# A minibinder for a TerB family protein

The target was a TerB family tellurite resistance protein from Myxococcia, possibly a single domain of it.

Target sequence: MPVAPTPAPWDRMRRPGPERPGPGEATMDATVEKTIQALIATAWADGRVGDDEREVIETLLDAYGVTGGDAEQVRAWARTRRTLDQIDFAGMAEVDKVLLLQQAVFVTYIDGVQTEQELALLHDLARRLGIERSRANELIAATTARARARYEEERAAAH

Starting binder: MDREEEREIYRKFYRLAKKLDPKSAFLLKRLLQYGPDDEEDAIEIFTEIIKENNLSKEDTESLKKLFIQLFRLRNAREEEFWEALRSRRR

Here is the predicted structure of the unmutated complex.
């Protein structure tokens, strides 16, 4: 018997089962939830920024279109300072892990600067996601360059 | 942007890319994820990766078209995310 074809990696980006969650359960995709949690933890690492943690949370909820009960669960989770070690990344597809790391780069670059602490956090995130160090270096560098370009374009247009 | 629509385009791209040798298929995936933000530069690298491939002319053109679609979707997604991050900071 020939071996059944392995599903393509991007098939794992699909939300786990469209099957019915239990009554009253949040309907947010587990991958989306883990991504938002990791991005919130990333934003907390910049504790020197002075941003209202509520503002960061609301921005991420808006970016992901998360509303209602799902948003309330995220807000409740985020009432306590969160770190990356509190998040279980098992089961995330590789493409989702890459997307998460790239979005974390944008979060760390939100004010046009990226501290050594934030850079170390991005590498810690990549390690926890199982992304090889050389690949992580390339992802972070390329994404940072894109984030910098967008920030600089925005600044030039403003002044 | 519709995530399911993006996945469909990715699925089509990957199906064609699997017809390449594994190294070339891997390099195209890396180009989508890590490559330069300039489309012309990305297309140049894409062309070099598939330069001596075994695909039909039709499949090669389809693969290029799908690559460009995915590249543009990445940029659009990043722009949308950046706008969301920046909108609350003025």
């Amino acid at each position: 018997m020939p071996v059944a074809p392995t599903p393509a990696p991007w098939d794992r980006m699909r939300r786990p089962g469209p099957e019915r969650p239990g009554p009253g359960e949040a309907t947010m995709d587990a991958t989306v939830e883990k991504t938002i949690q990791a991005l919130i933890a990333t934003a907390w690492a910049d504790g020197r920024v002075g941003d209202d943690e509520r503002e960061v949370i609301e921005t991420l909820l808006d970016a992901y279109g998360v509303t209602g009960g799902d948003a309330e669960q995220v807000r409740a989770w985020a009432r306590t300072r969160r770190t990356l070690d509190q998040i279980d990344f098992a089961g995330m597809a590789e493409v989702d892990k890459v997307l998460l790391l790239q979005q974390a780069v944008f979060v760390t670059y939100i004010d046009g600067v990226q501290t050594e602490q934030e850079l170390a956090l991005l590498h810690d995130l990549a390690r926890r996601l199982g992304i090889e160090r050389s690949r992580a270096n390339e992802l972070i560098a390329a994404t940072t360059a894109r984030a910098r370009a967008r920030y600089e374009e925005e600044r030039a247009a403003a002044h | 942007m519709d995530r399911e629509e993006e996945r469909e385009i990715y699925r089509k791209f990957y199906r064609l890319a699997k017809k390449l040798d594994p190294k070339s298929a891997f390099l195209l995936k890396r180009l989508l994820q890590y490559g330069p933000d300039d489309e012309e530069d990305a297309i140049e690298i894409f062309t070099e990766i598939i330069k001596e491939n075994n695909l039909s002319k039709e499949d090669t053109e389809s693969l290029k078209k799908l690559f460009i679609q995915l590249f543009r979707l990445r940029n659009a997604r990043e722009e949308e995310f950046w706008e969301a991050l920046r909108s609350r900071r003025r």

All structures and effects here are computed predictions, with no experimental confirmation.

## The fourth helix and the loop after the second

Step 1 swapped K to M at position 29, F to L at position 81 and R to S at position 86, which made the binder's predicted binding worse. In its fourth helix, F81 had rested against a largely hydrophobic target patch of L39, L60, A63, Q103, F106 and V107, whereas the smaller leucine reached only Q103. S86 hydrogen-bonded to target E154 but lacked arginine's salt bridge there and its hydrogen bond to the I110 backbone. M29 only grazed the target, and the pose shifted. Lost packing was a plausible cause, and the starting design stayed.

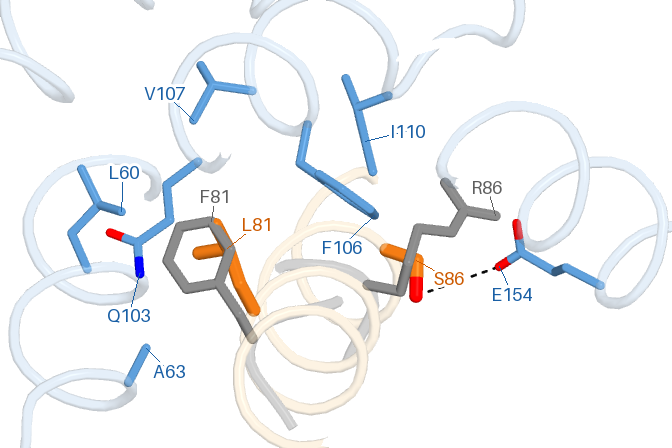
F to L at position 81 and R to S at position 86 near target Q103, F106, I110 and E154, with old side chains gray, new ones orange and target residues blue. These views use one predicted model apiece and draw its polar contacts as dashes; only those that persist from model to model count as bonds in the text.

In step 2, the predicted outcome of swapping G to A at position 35 was improved engagement of the target. Both residues, in the loop after the binder's second helix, only brushed target R146, and binder D37 stopped packing against that arginine. The contacts did not explain the gain, although alanine may have steadied the loop by limiting backbone freedom. This became the best design so far.

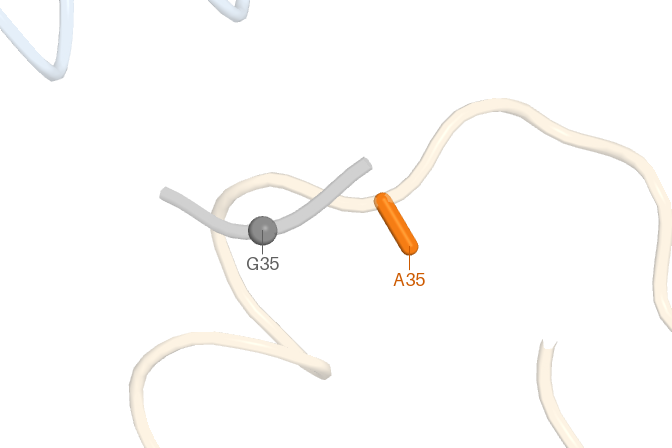
G to A at position 35, with no target residue near enough to be drawn.

## The first helix and the surface around target R150

What step 3 produced, with R to F at position 3, K to I at position 29 and E to M at position 79, was weaker predicted binding. Binder R3, in the first helix, had formed a salt bridge with target D96 and leaned on L99, while phenylalanine made no lasting contact. Neither did I29. M79 lay against target R150 but could not pair with its charge as glutamate had. Either lost salt bridge might have mattered, and the swaps were dropped.

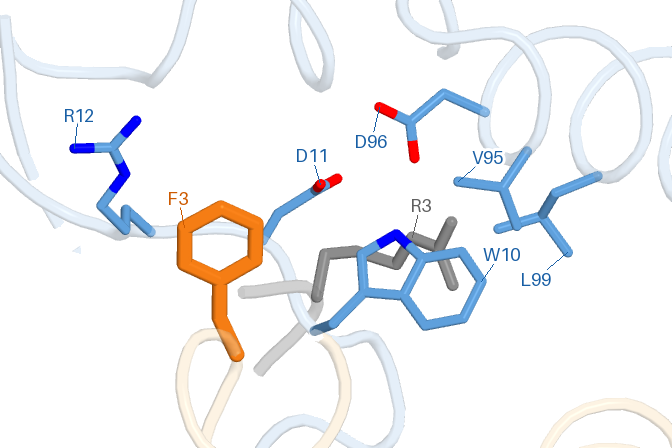
R to F at position 3, near target V95, D96 and L99.

Step 4 combined Y to M at position 14, K to Y at position 18 and E to R at position 79, and modelling suggested better binding. The first-helix positions had no stable target contact before or after. Binder R79 packed against target R150, replacing a salt bridge with a meeting of like charges, while binder K29 gained a salt bridge to target E94. The old pairing with R150 was apparently dispensable, but no single swap could be credited. All three were carried forward.

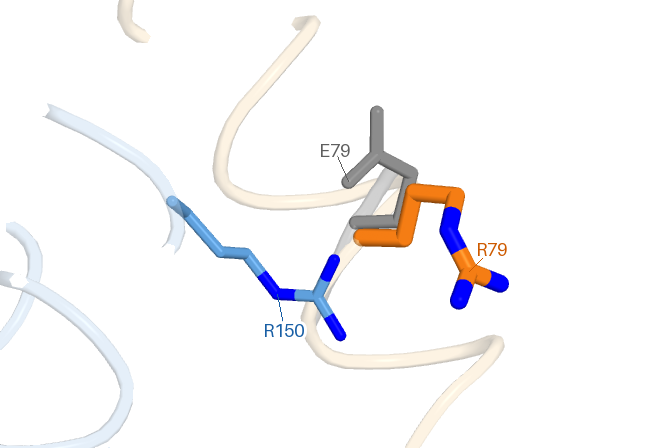
E to R at position 79, beside target R150.

Step 5 swapped A to G at position 35, D to E at position 41 and R to E at position 77, and the binder was predicted to bind far worse. A35 had by then been making a backbone hydrogen bond to target R146, which glycine lost. R77 had packed on target L99, while E77 held no contact, and position 41 had none either way. The binder's salt bridges to target D96 and E94 also disappeared. Undoing step 2 probably contributed, and the set was discarded.

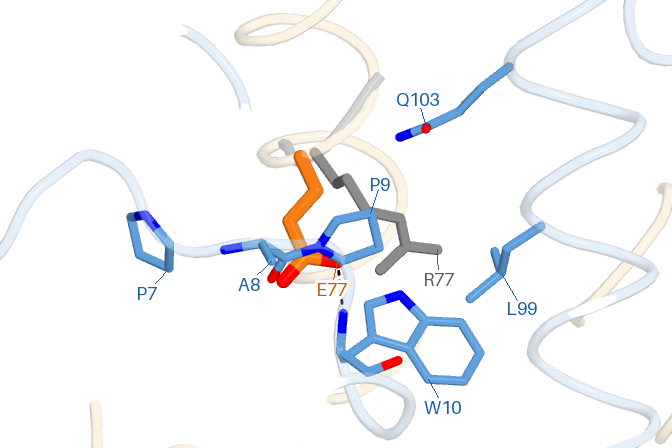
R to E at position 77, near target L99 and Q103.

## The tail and the aromatic side chains

In step 6, the computed outcome of R to K at position 89 was essentially no change. In the binder's tail, arginine had rested on target I110, and lysine instead formed a salt bridge with D111. Binder R90 meanwhile lost its salt bridge to target E154. The tail seemed able to trade contacts at little cost, and R89 stayed.

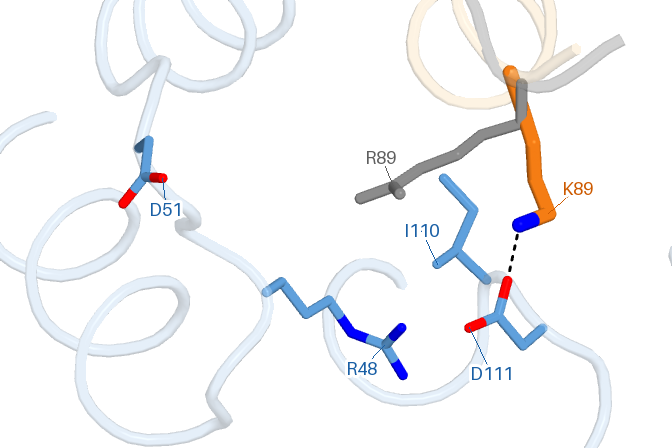
R to K at position 89, near target I110 and D111.

What A to K at position 84 produced in step 7 was weaker predicted binding. The small fourth-helix alanine had sat against target A63. Lysine turned to target D62 and formed a salt bridge, but binder R88 lost its own bridge to that residue. The new charge may simply have displaced an existing partner while giving up a close fit, so A84 was retained.

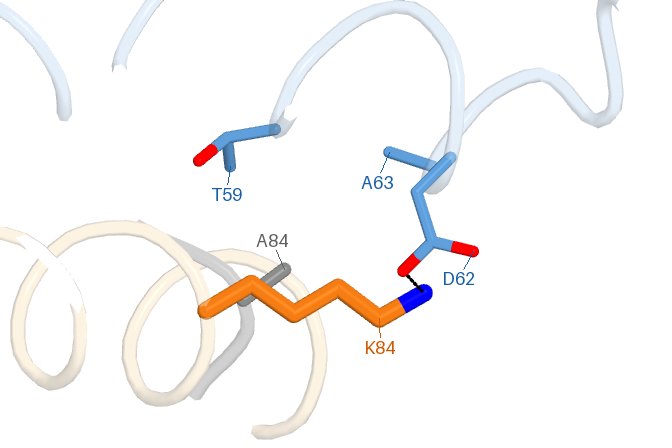
A to K at position 84, beside target D62 and A63.

For step 8, with R to F at position 30, R to K at position 74 and R to K at position 88, the prediction suggested far poorer binding. Binder F30 lay against target R135 in place of arginine's salt bridge to E138. K74 stayed near target R146 without packing on it and hydrogen-bonded to Q102. K88 only skimmed target E55, giving up contacts with E58, T59 and D62. This step alone could not apportion the loss, and none of the swaps was kept.

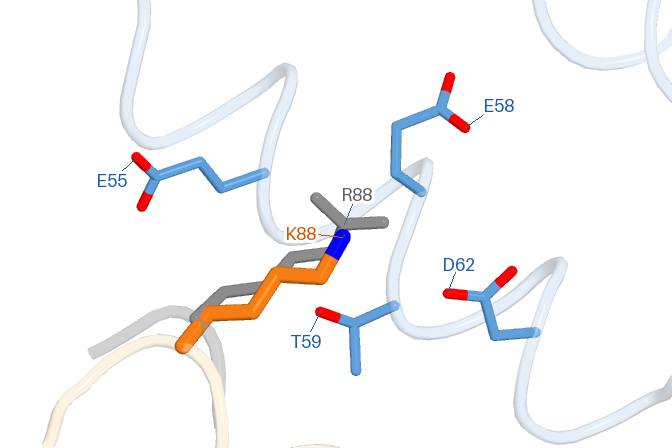
R to K at position 88, near target E55, E58, T59 and D62.

Step 9 swapped W to L at position 82, which made predicted binding far worse. The binder's tryptophan had packed against target F106, I110, R150 and Y151 and hydrogen-bonded to E154. Leucine kept only F106 and R150. The site appeared to need the broad ring and perhaps its NH donor, neither of which leucine offers, so W82 remained.

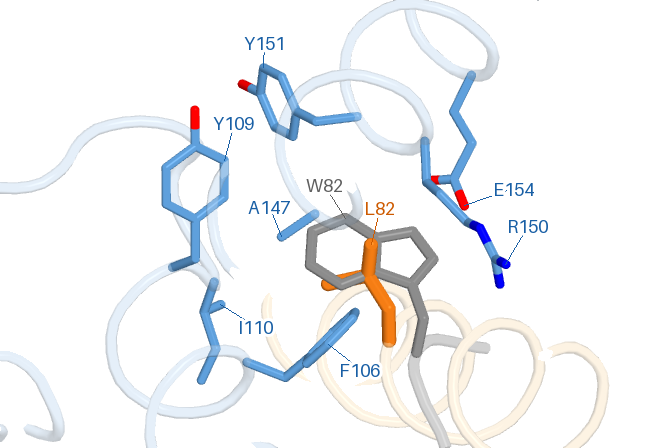
W to L at position 82, among target F106, I110, R150, Y151 and E154.

## The target's arginines and hydrophobic patch

In step 10, the predicted outcome of D to P at position 37 was a loss. This binder loop aspartate had formed a salt bridge with target R150, whereas proline packed on R146 and A149. The pose moved, and binder R3 and R7 lost their salt bridges to target D96. Removing the charge or constraining the backbone could have been responsible. D37 stayed.

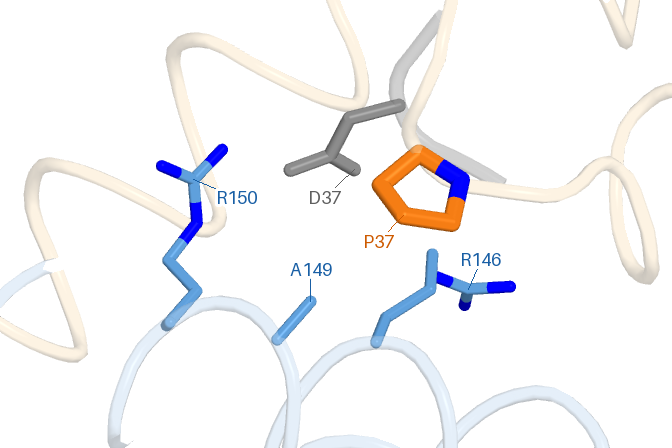
D to P at position 37, near target R146, A149 and R150.

What F to Y at position 81 produced in step 11 was weaker modelled binding. The binder's tyrosine still touched target A63, Y64, Q103 and F106 and added a hydrogen bond to the Q103 backbone, but it lost L60 and V107. Together with step 1, this suggested a patch that suited a full-sized, nonpolar ring. Phenylalanine was kept.

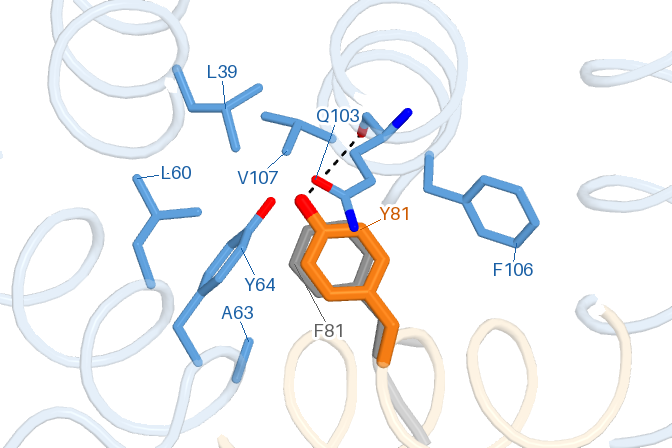
F to Y at position 81, among target L60, A63, Q103, F106 and V107.

Step 12 combined E to L at position 78, R to K at position 79 and F to G at position 81, and modelling suggested far poorer binding. The variant could not be placed reliably on the target, so its contacts were unknown. The swaps removed both the charge that binder E78 had paired with target R146 and the ring that had filled the hydrophobic patch. Either could have been costly, and the best design so far was unchanged.

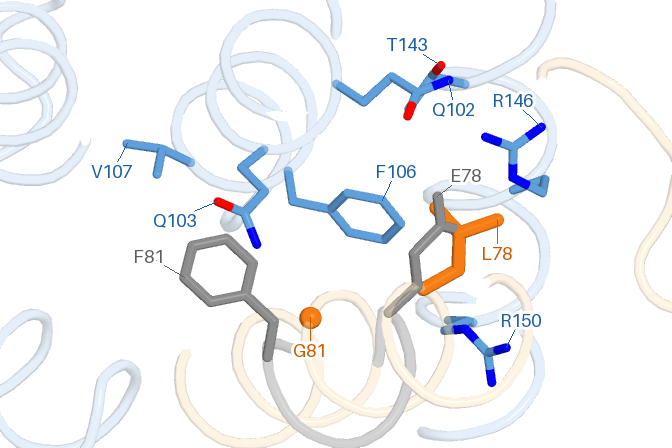
F to G at position 81 and E to L at position 78, overlaid on the earlier design's pose near target F106, V107 and R146.

Step 13 swapped R to K at position 30, R to L at position 74 and R to I at position 90, leaving the binder predicted to bind far worse. Binder K30 preserved the salt bridge to target E138, but L74 lost touch with R146. I90 exchanged a salt bridge with target E154 for packing on V56 and T59. Backbone hydrogen bonds to target R146 and R150 also vanished. As in step 8, replacing R74 accompanied a large loss without being isolated, and the swaps were dropped.

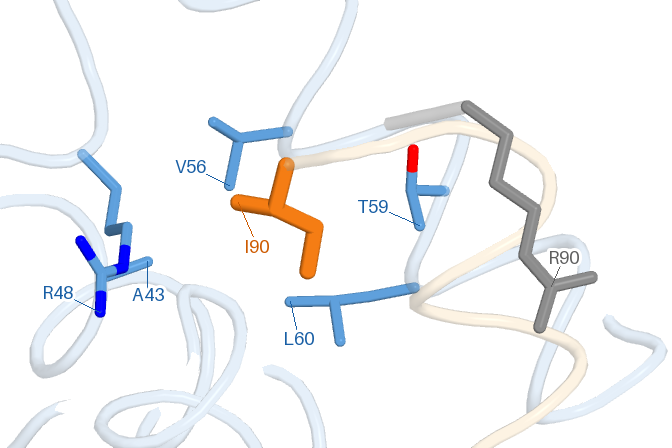
R to I at position 90 near target V56, T59 and L60, with the old binder overlaid on the new pose.

In step 14, the predicted outcome of E to R at position 78 was a large loss, and no dependable pose emerged. The binder's glutamate had packed on target F106 and formed a salt bridge with R146. Arginine probably turned that attraction into repulsion. A need for negative charge here also fitted the leucine variant of step 12, and E78 stayed.

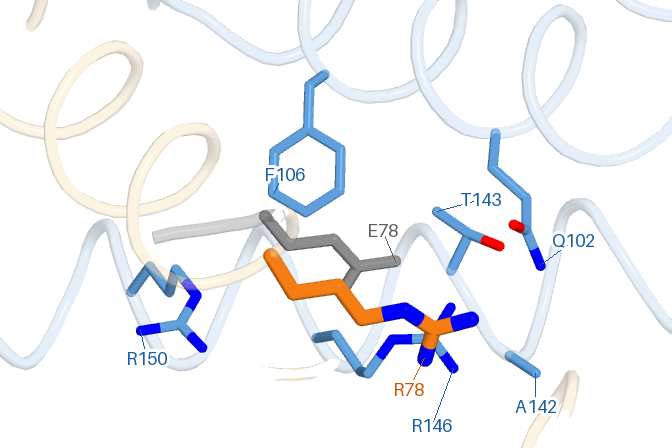
E to R at position 78, overlaid on the earlier design's pose near target F106, R146 and R150.

## The second helix and the C-terminal region

What step 15 produced, with Y to F at position 34, R to K at position 79 and L to Y at position 85, was much weaker predicted binding. The variant's placement was too uncertain to read contacts from. Binder Y34 had hydrogen-bonded to target E138, which phenylalanine's side chain cannot do, and R79 had rested on R150. L85 had fitted against target F106, V107 and I110, where tyrosine may have been too bulky or polar. The cause was unresolved, and all three were rejected.

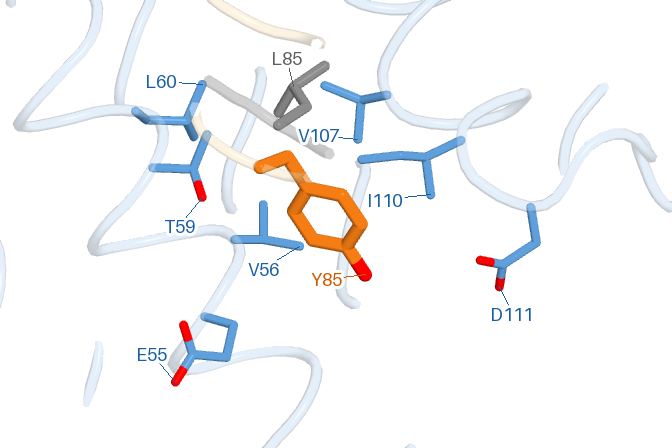
L to Y at position 85, near target T59, L60, V107 and I110.

For step 16, R to K at position 88, the prediction suggested roughly unchanged binding. The binder's lysine packed on target E55 and gave up arginine's contacts with E58, T59 and D62, and binder R30 lost its salt bridge to E138. These contacts seemed to contribute little, which pointed to the swaps at positions 30 and 74 as likelier causes of the loss in step 8. R88 stayed.

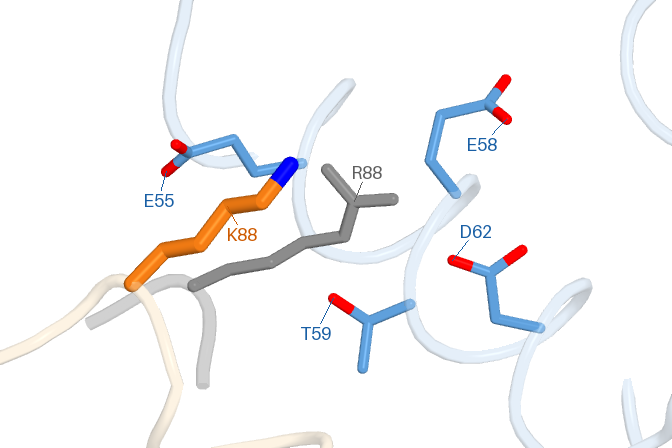
R to K at position 88, beside target E55, E58, T59 and D62.

Step 17 swapped Y to Q at position 34, S to E at position 62 and R to K at position 89, which made predicted binding better. At the end of the binder's second helix, Q34 kept the packing on target E138 and A142, lost L139, and hydrogen-bonded to R135 instead of E138. Binder position 62 had no regular target contact either way, and K89 left target I110 and merely grazed D51. Since that lysine had been neutral in step 6, glutamine was a plausible source of the gain, though it was not tested alone. This became the best design so far.

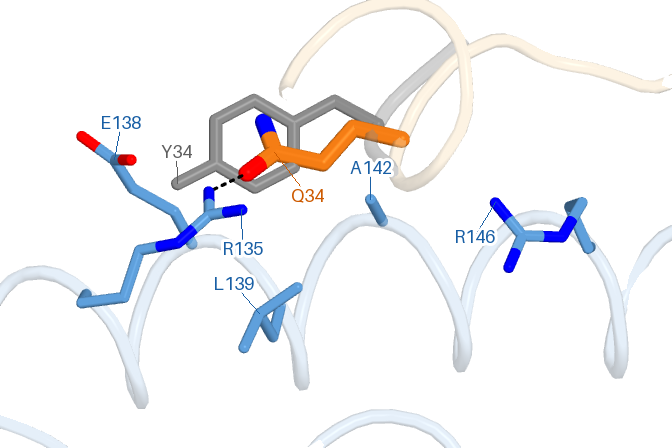
Y to Q at position 34, near target R135, E138, L139 and A142.

In step 18, the computed outcome of R to K at position 88, now on the updated binder, was again no real change. Both side chains packed on target T59, consistent with a tolerant tail position. The swap was not adopted.

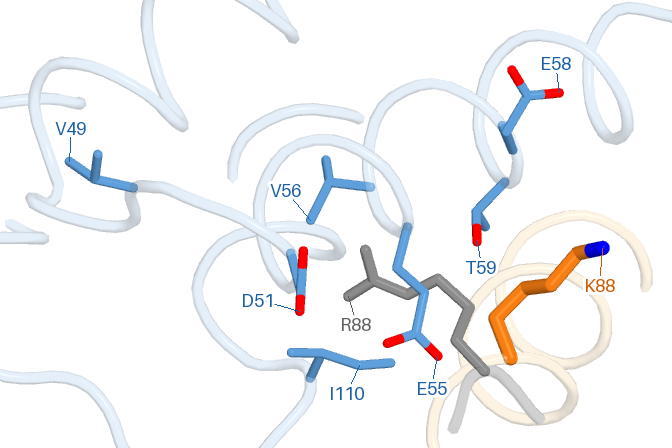
R to K at position 88, near target E55 and T59.

## The resulting design

The overall best design came from step 17 and carried the swaps of steps 2, 4 and 17. It was predicted to bind far better than the starting binder, with a confidently modelled interface.

Final binder: MDREEEREIYRKFMRLAYKLDPKSAFLLKRLLQQAPDDEEDAIEIFTEIIKENNLSKEDTEELKKLFIQLFRLRNAREREFWEALRSRKR

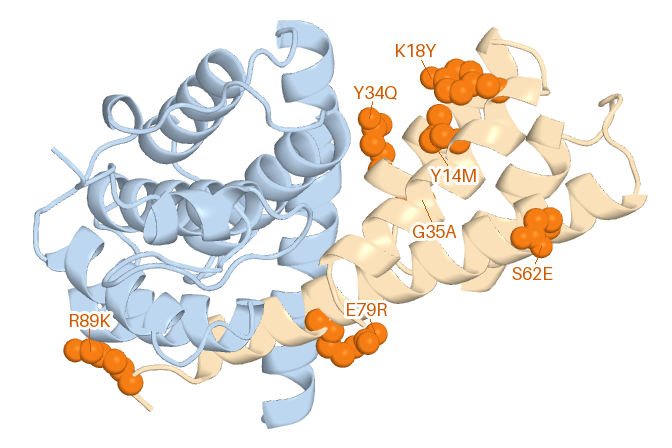
The final complex, with the target pale blue, the binder pale orange and side chains that differ from the start as orange spheres.

## What the target wants from a binder

The predictions favored an interface carried by the binder's fourth helix. They preferred phenylalanine at position 81 against target L60, A63, F106 and V107, tryptophan at 82 against F106, I110, R150 and Y151, and glutamate at 78 paired with R146. Alanine at 84 did better than lysine. L85, R74, R77 and R86 also looked worth keeping, though they were only changed alongside other residues.

In the loop facing target R146 and R150, the predictions favored alanine at 35 and aspartate at 37. Q34 and R79 belonged to improved designs without being individually established, while tail positions 88 and 89 accepted arginine or lysine.

The changes to avoid were shrinking either aromatic anchor, adding a hydroxyl at 81, reversing the charge at 78, and putting glycine at 35 or proline at 37. A new salt bridge or hydrogen bond did not improve predicted binding when it cost close packing, as at positions 84 and 81.